# Nanobody variants against a DUF2513 domain-containing protein

The target is a DUF2513 domain-containing protein from the Rhizobium/Agrobacterium group.

Target sequence: MKTQDSPENWREIGSQVMRDLLLQIEKFDQGYGGDIEIETGDHEPQVVAEHLRLLLEARLIEGDAVPDDEYAFDHILPTRLTWSGHDFLETVRDPEIWKKTKEGALSARGFTLDLMQDLAKGFIKKQIEERTGIAL

Starting nanobody, numbered sequentially along the chain: EVQLVESGGGLVQAGGSLRLSCAASGSISSSFLLRWYRQAPGKQRELVASIFINGLKFYVDSVKGRFTISRDNAENTLYLQMNSLKPEDTAVYYCWDRPSRRTKDEYWGQGTQVTVSS

In silico complex, binder last:
Amino acid sequence: MKTQDSPENWREIGSQVMRDLLLQIEKFDQGYGGDIEIETGDHEPQVVAEHLRLLLEARLIEGDAVPDDEYAFDHILPTRLTWSGHDFLETVRDPEIWKKTKEGALSARGFTLDLMQDLAKGFIKKQIEERTGIAL
Amino acid sequence: EVQLVESGGGLVQAGGSLRLSCAASGSISSSFLLRWYRQAPGKQRELVASIFINGLKFYVDSVKGRFTISRDNAENTLYLQMNSLKPEDTAVYYCWDRPSRRTKDEYWGQGTQVTVSS
Repeated sequence: MKTQDSPENWREIGSQVMRDLLLQIEKFDQGYGGDIEIETGDHEPQVVAEHLRLLLEARLIEGDAVPDDEYAFDHILPTRLTWSGHDFLETVRDPEIWKKTKEGALSARGFTLDLMQDLAKGFIKKQIEERTGIAL
Repeated sequence: EVQLVESGGGLVQAGGSLRLSCAASGSISSSFLLRWYRQAPGKQRELVASIFINGLKFYVDSVKGRFTISRDNAENTLYLQMNSLKPEDTAVYYCWDRPSRRTKDEYWGQGTQVTVSS
């Protein structure tokens, strides 16, 4: 039986959508003036569009917000990742770091970008210390 | 000026499929926004599907899962694949092109009739 998305389910799905979008934008960041093609995968297009807006508001991406009379929201046409967007993506690029970061955010009942970045940086530091023996 | 010509309409039994094509005189590969609209007899024209230059696609609820909008840049053609057709899909279908996000210029095709018999 399909259930309506719970707050925890929605936030986990949303965090995955945001990471997927950042990866796509990075992959197609070919330079200024080009438009980046966005794949929705298994996600609803409106959910993808809403998360592009969130990424723009959080200053992780740059792009144009274009109004459209047919929809209640502006359409976001991403053009590139910002410096902060690249920095965030680097902290969560490793799938194991990403998994632990999501688990930590669920335990804290919070999915802010600051919390997720702090958790990811902590897990990265721990991983480096394990691999190199160098205390950071 | 962009000219748009729809084709592929016709009569089909309920449950059947049709693929509409919209050929453009200008390049649609760089068009900011492409759409299909439809107008049933005695009703207002309504949006069916949209595809943005970045590839995002939107559909009205009544056609989700049954219709697919796409474009073929090599053929310079916008498509609407319509599956599981219902009598309520009977309408004149129009393609629509907004070539630039910086202007509100828009262009309409003349329409193609789709009739779905019960």

Every structure and binding effect described here is a computer prediction, not a measurement.

## F32I, L56I and F58Y

True or false: a variant with F32I, L56I and F58Y would outperform the starting nanobody in binding the target.

True, it is predicted to do far better, and it becomes the template, the best design so far on which new mutations are made. In CDR1, I32 keeps the phenylalanine's contact with target V66 but loses L77. In CDR2, I56 trades target V48 for T40 and P45 while staying on I38. Y58 gives up target A49 but still lies against P45, Y71, F73 and H75, a ring-rich patch suited to an aromatic side chain. No single mutation can take the credit.

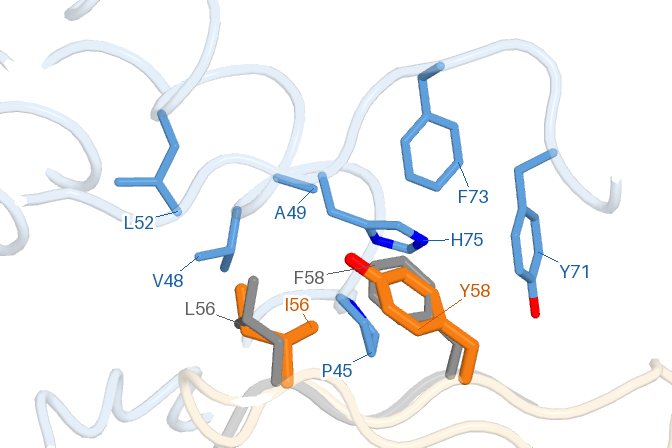
F58Y and L56I near target P45, V48, Y71, F73 and H75, with old side chains in gray, new ones in orange and target residues in blue. In every panel, a dashed line is a polar contact in that particular model; the discussion ignores those that don't recur across predictions.

## S50T

Compared with the template, does the S50T variant have improved binding to the target?

Yes, predicted binding improves, and S50T is carried forward. The template's CDR2 serine only grazes target Y71, whereas threonine both hydrogen-bonds to it and packs against it. The added methyl group probably supplies the packing and helps hold the hydroxyl in position.

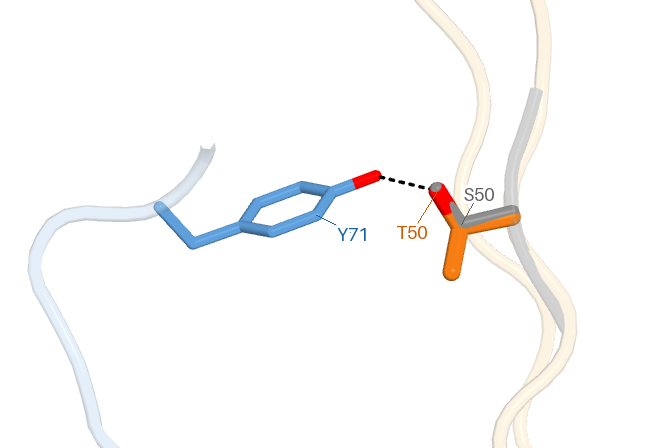
S50T beside target Y71.

## L33F, I53S and Y58V

Is binding to the target preserved in the variant with L33F, I53S and Y58V?

No, it is predicted to fall sharply, so the template stays. F33 adds target V66 to the leucine's contacts with D68 and H75, and S53 exchanges packing on target L77 for a hydrogen bond to D35. V58 reaches only Y71 of the target patch that tyrosine covered, and binder T50 loses its hold on Y71. The stripped patch is a plausible cause, though the mutations are not separated.

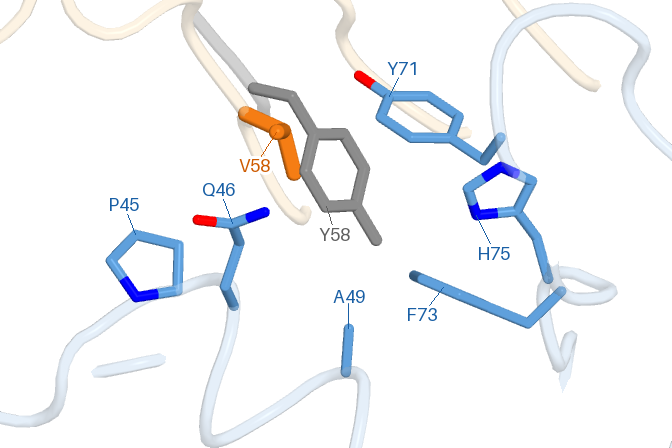
Y58V with target P45, Q46, Y71, F73 and H75.

## F52Y, I53P and Y58F

True or false: the variant with F52Y, I53P and Y58F would bind the target better than the template.

False, it is expected to underperform and is dropped. Y52 hydrogen-bonds to target D68 and stays on H75, but leaves V66, I76 and L77. P53 adds target D35 to its L77 contact, while F58 loses H75. Binder T50 again comes away from target Y71, which may matter, but the decline cannot be pinned on one mutation.

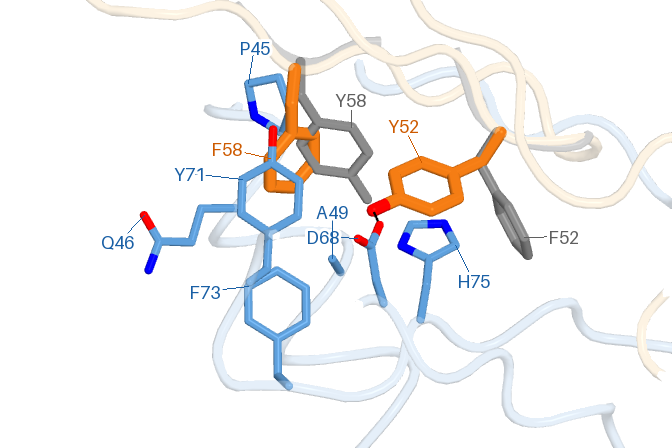
Y58F and F52Y with target P45, D68, Y71, F73 and H75.

## N54L, K57Q and R98I

Does the variant with N54L, K57Q and R98I improve on the template's binding?

No, modelled binding declines, and the template is unchanged. L54 keeps the backbone hydrogen bond with target I38 and packs among I36, I38, L77 and P78, but it cannot replace the asparagine's hydrogen bond to the I76 backbone. In CDR3, I98 loses the arginine's bond to the backbone of target P67. Position 57 only brushes target P45 either way. The extra hydrophobic packing may not repay the lost polar bonds.

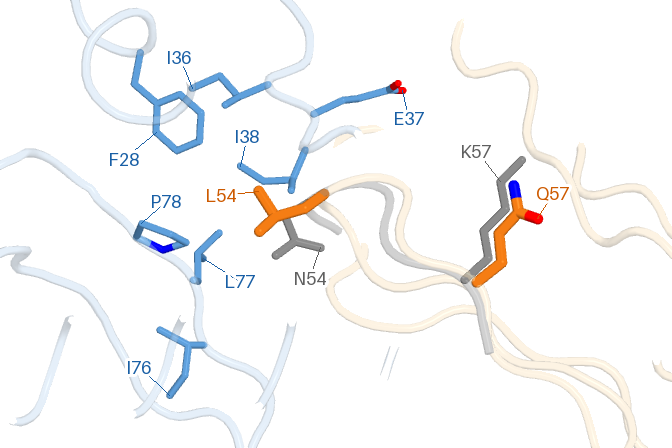
N54L and K57Q with target I36, I38, I76, L77 and P78.

## F52I

Is binding to the target preserved in the F52I variant?

It is preserved and improved in the prediction, so F52I joins the template. The CDR2 phenylalanine touched target V66, H75, I76 and L77, while isoleucine touches only H75. Elsewhere, binder I32 and N54 gain contact with target L77, and binder R101 regains a salt bridge with target D35, although some other packing is lost. The smaller side chain may let its neighbors settle better.

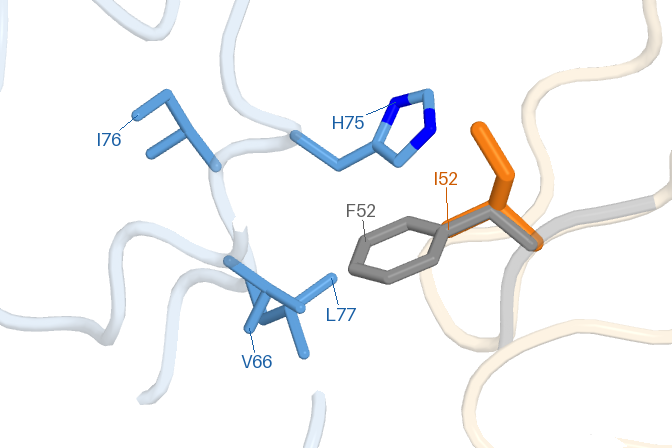
F52I with target V66, H75, I76 and L77.

## N54F

True or false: the N54F variant would outperform the template.

False, its predicted binding is far weaker, and N54 stays. The ring packs against target F28, L77, P78 and T79, and the backbone bond with I38 survives. As with leucine, however, the hydrogen bond to the target I76 backbone disappears, and here binder T50 also loses its bond to target Y71. This site seems to need a small polar side chain more than added hydrophobic surface.

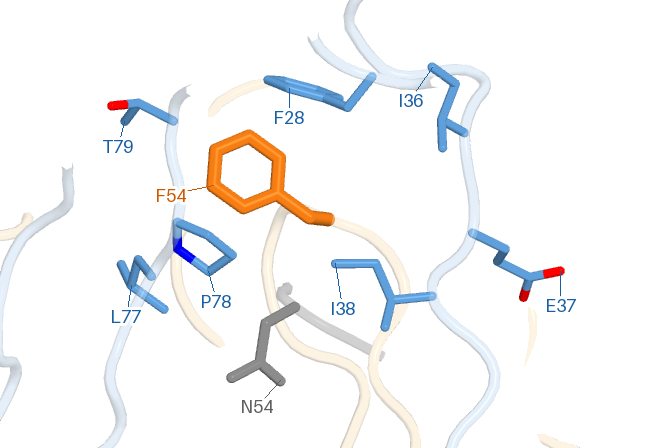
N54F with target F28, I38, L77, P78 and T79.

## L33V

Compared with the template, does L33V improve binding?

No, computed binding is on a par, and the template keeps L33. This CDR1 leucine rests on target H75, while the shorter valine barely reaches H75 or D68. The tie suggests that this contact contributes little.

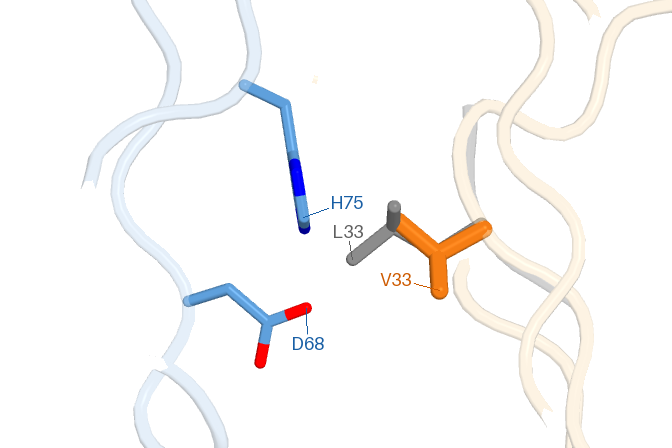
L33V near target D68 and H75.

## G55S

Is binding to the target preserved in the G55S variant?

No, it is predicted to be greatly reduced, so glycine stays. G55 in CDR2 only skims target E37 and I38. Serine hydrogen-bonds to the backbones of target I36 and I38, but the nanobody shifts, and binder I32, L33 and Y37 lose their packing on target L77, H75 and E70, respectively. Glycine may allow a backbone shape or a close approach that a side chain disturbs.

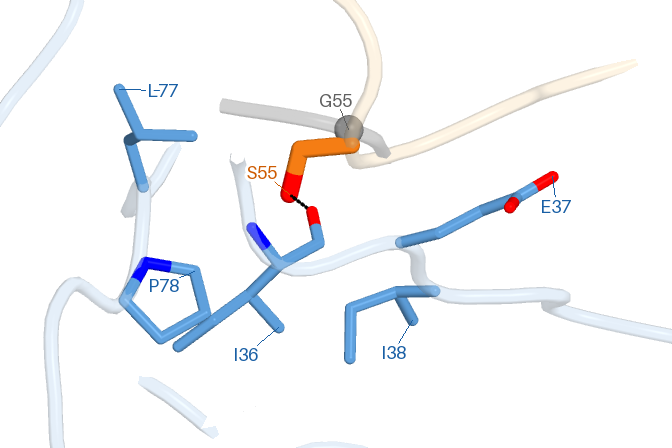
G55S with target I36, E37 and I38, the old binder laid onto the new pose.

## G55R, I56S and Y58L

True or false: the variant with G55R, I56S and Y58L would bind better than the template.

False, it is modelled to bind less well and is set aside. R55 forms a salt bridge with target E37. S56 bonds to the backbone of target I38 but abandons the isoleucine's packing on P45 and A49, while L58 keeps target P45 and Y71 but loses Q46 and F73. The new polar contacts apparently do not make up for the lost packing or the lost glycine.

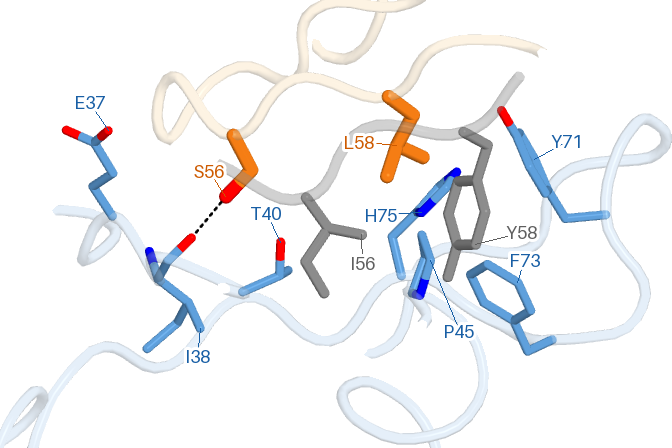
Y58L and I56S with target I38, P45, Y71 and F73.

## T50D, K57R and K104Y

Does the variant with T50D, K57R and K104Y bind better than the template?

No, the two are predicted to be about level, and the template stays. D50 keeps threonine's hydrogen bond and packing with target Y71, though it brings a negative charge near target D68. Positions 57 and 104, the latter in CDR3, hardly touch the target before or after. Retaining the Y71 contacts may be why so little changes.

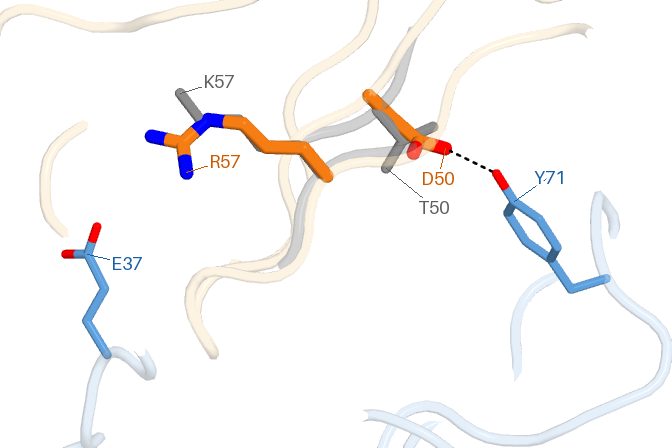
T50D and K57R with target E37 and Y71.

## I53F

Is binding to the target preserved in the I53F variant?

No, predicted binding is reduced, and I53 is retained. This CDR2 isoleucine packs on both target D35 and L77, whereas phenylalanine keeps only L77. A broad, flat ring probably fits here less well than a compact branched chain.

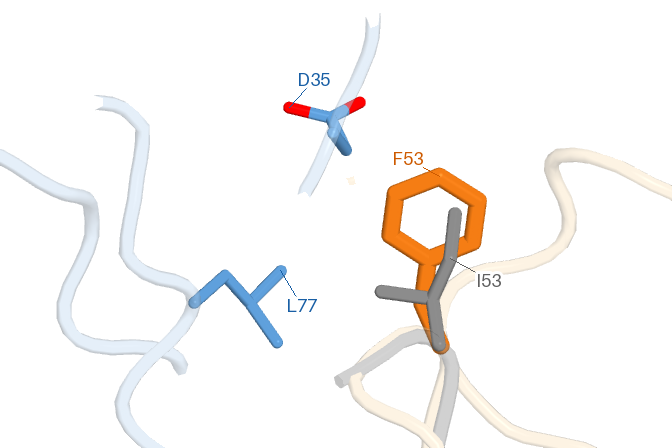
I53F with target D35 and L77.

## L33S

True or false: the L33S variant would outperform the template.

False, the two are expected to tie, so the template is unchanged. Serine gives up the leucine's packing on target H75 and only grazes D68, while binder R35 gains a salt bridge with target D69. Together with the valine result, this suggests that position 33 needs neither bulk nor hydrophobicity.

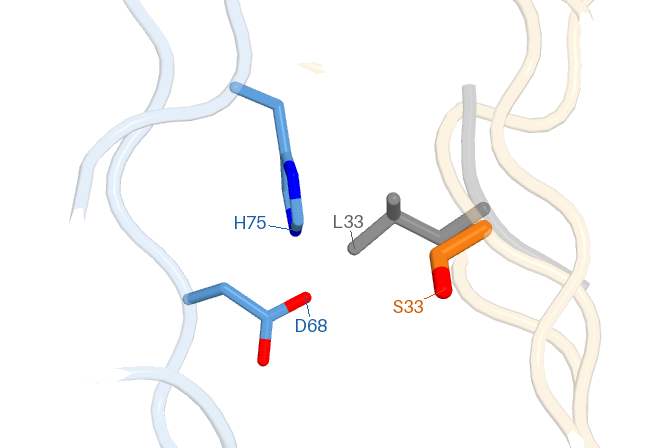
L33S near target D68 and H75.

## I52T, G55A and Y58K

Compared with the template, does the variant with I52T, G55A and Y58K have improved binding?

No, computed binding declines steeply, and the variant is discarded. T52 moves from target H75 to L77, and A55 presses on target E37. K58 still lies along target P45, Y71 and F73, but without a ring and without reaching Q46. Binder N54 loses its bond to the target I76 backbone, and binder I56 leaves target P45 and A49. CDR2 appears to be unseated, though any of the mutations could contribute.

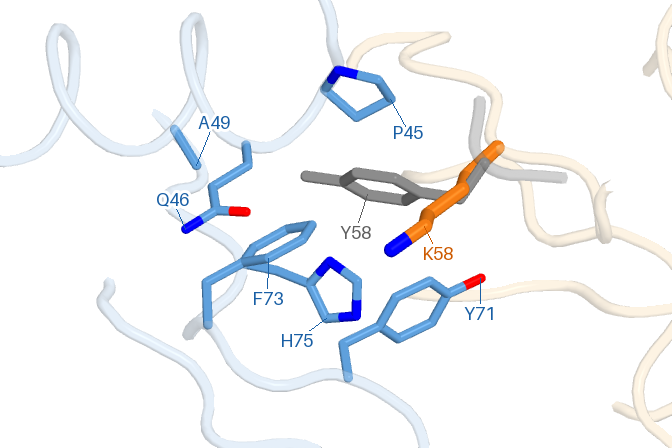
Y58K with target P45, Q46, Y71 and F73.

## I53Y

Is binding to the target preserved in the I53Y variant?

No, it is reduced in the model, and isoleucine stays. Like phenylalanine, tyrosine keeps target L77 and loses D35, and this time binder R101 also loses its salt bridge with D35. The hydroxyl brings no rescue, which supports the idea that an aromatic ring is the wrong shape here.

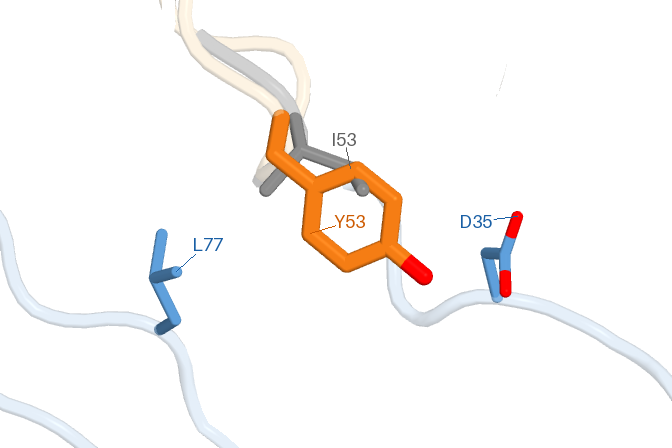
I53Y with target D35 and L77.

## I56R

True or false: the I56R variant would bind the target better than the template.

False, it is predicted to fall far short, so I56 remains. Isoleucine packs on P45 and A49 in a target helix, whereas arginine only brushes target I38 and V48 and forms no salt bridge. Although the target is acidic overall, this patch is nonpolar and probably a poor place for a long, charged side chain.

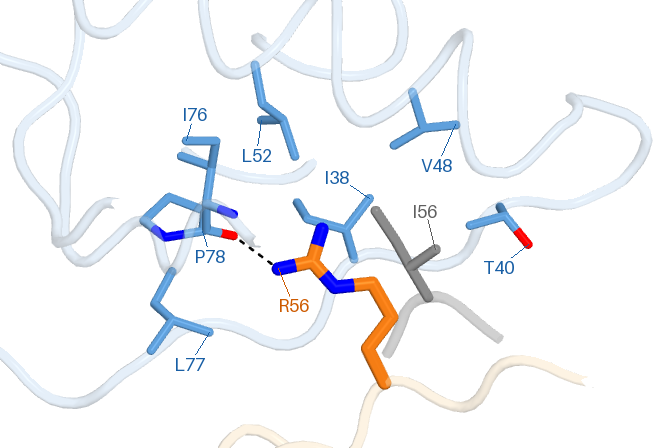
I56R with target I38, T40, V48 and L52.

## R35T

Does the R35T variant improve on the template's binding?

No, predicted binding is far worse, and R35 is kept. This CDR1 arginine forms a salt bridge with target D68 and packs on E70. With threonine, the nanobody cannot be placed reliably on the target, so its new contacts are unknown. A short, neutral side chain presumably cannot anchor this acidic loop.

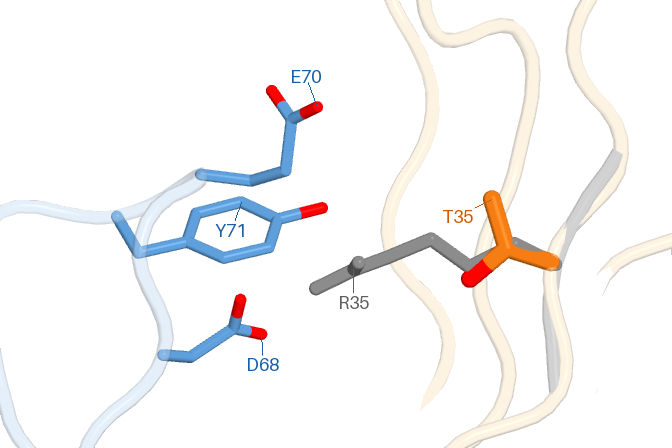
R35T with target D68, E70 and Y71, the variant laid onto the earlier design's pose.

## The final design

The best design carries F32I, S50T, F52I, L56I and F58Y. It is predicted to bind far better than the starting nanobody, with a confidently modelled interface.

Final sequence: EVQLVESGGGLVQAGGSLRLSCAASGSISSSILLRWYRQAPGKQRELVATIIINGIKYYVDSVKGRFTISRDNAENTLYLQMNSLKPEDTAVYYCWDRPSRRTKDEYWGQGTQVTVSS

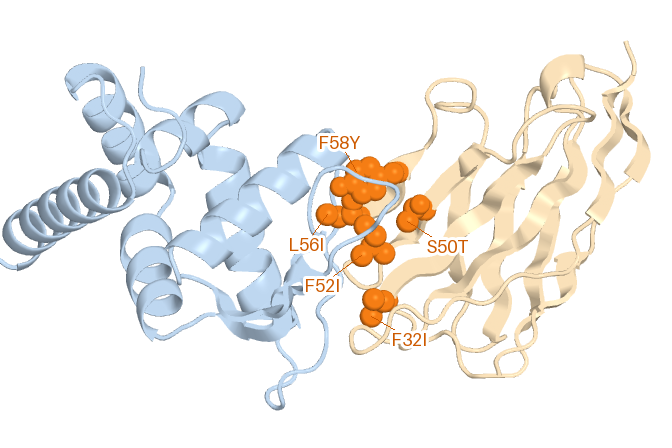
The final complex, with the target in pale blue, the binder in pale orange and side chains that differ from the start as orange spheres.

## What this target wants from a binder

The predictions favor positive charge placed directly against the target's acidic residues, above all binder R35 against target D68. Binder R101 pairs with target D35 and D64, and binder R71 with target E37, though neither arginine is tested by mutation.

CDR2 carries much of the remaining interface. At binder position 50, the predictions favor a side chain that both hydrogen-bonds to and packs on target Y71, as threonine does. They favor isoleucine at 52, 53 and 56, against target H75, the D35 and L77 pair, and the P45 and A49 pair, respectively. N54 supplies a hydrogen bond to the target I76 backbone, and 55 is best left as glycine. Tyrosine at 58 covers target P45, Q46, Y71 and F73, although this position only ever changes alongside others. Position 33 tolerates smaller residues.

The changes to avoid, by these predictions, are removing the arginine at 35, putting rings at 53, using large hydrophobic residues at 54, adding a side chain at 55 and placing arginine at 56. A new hydrogen bond or extra packing is unlikely to help if it unsettles the contacts around it.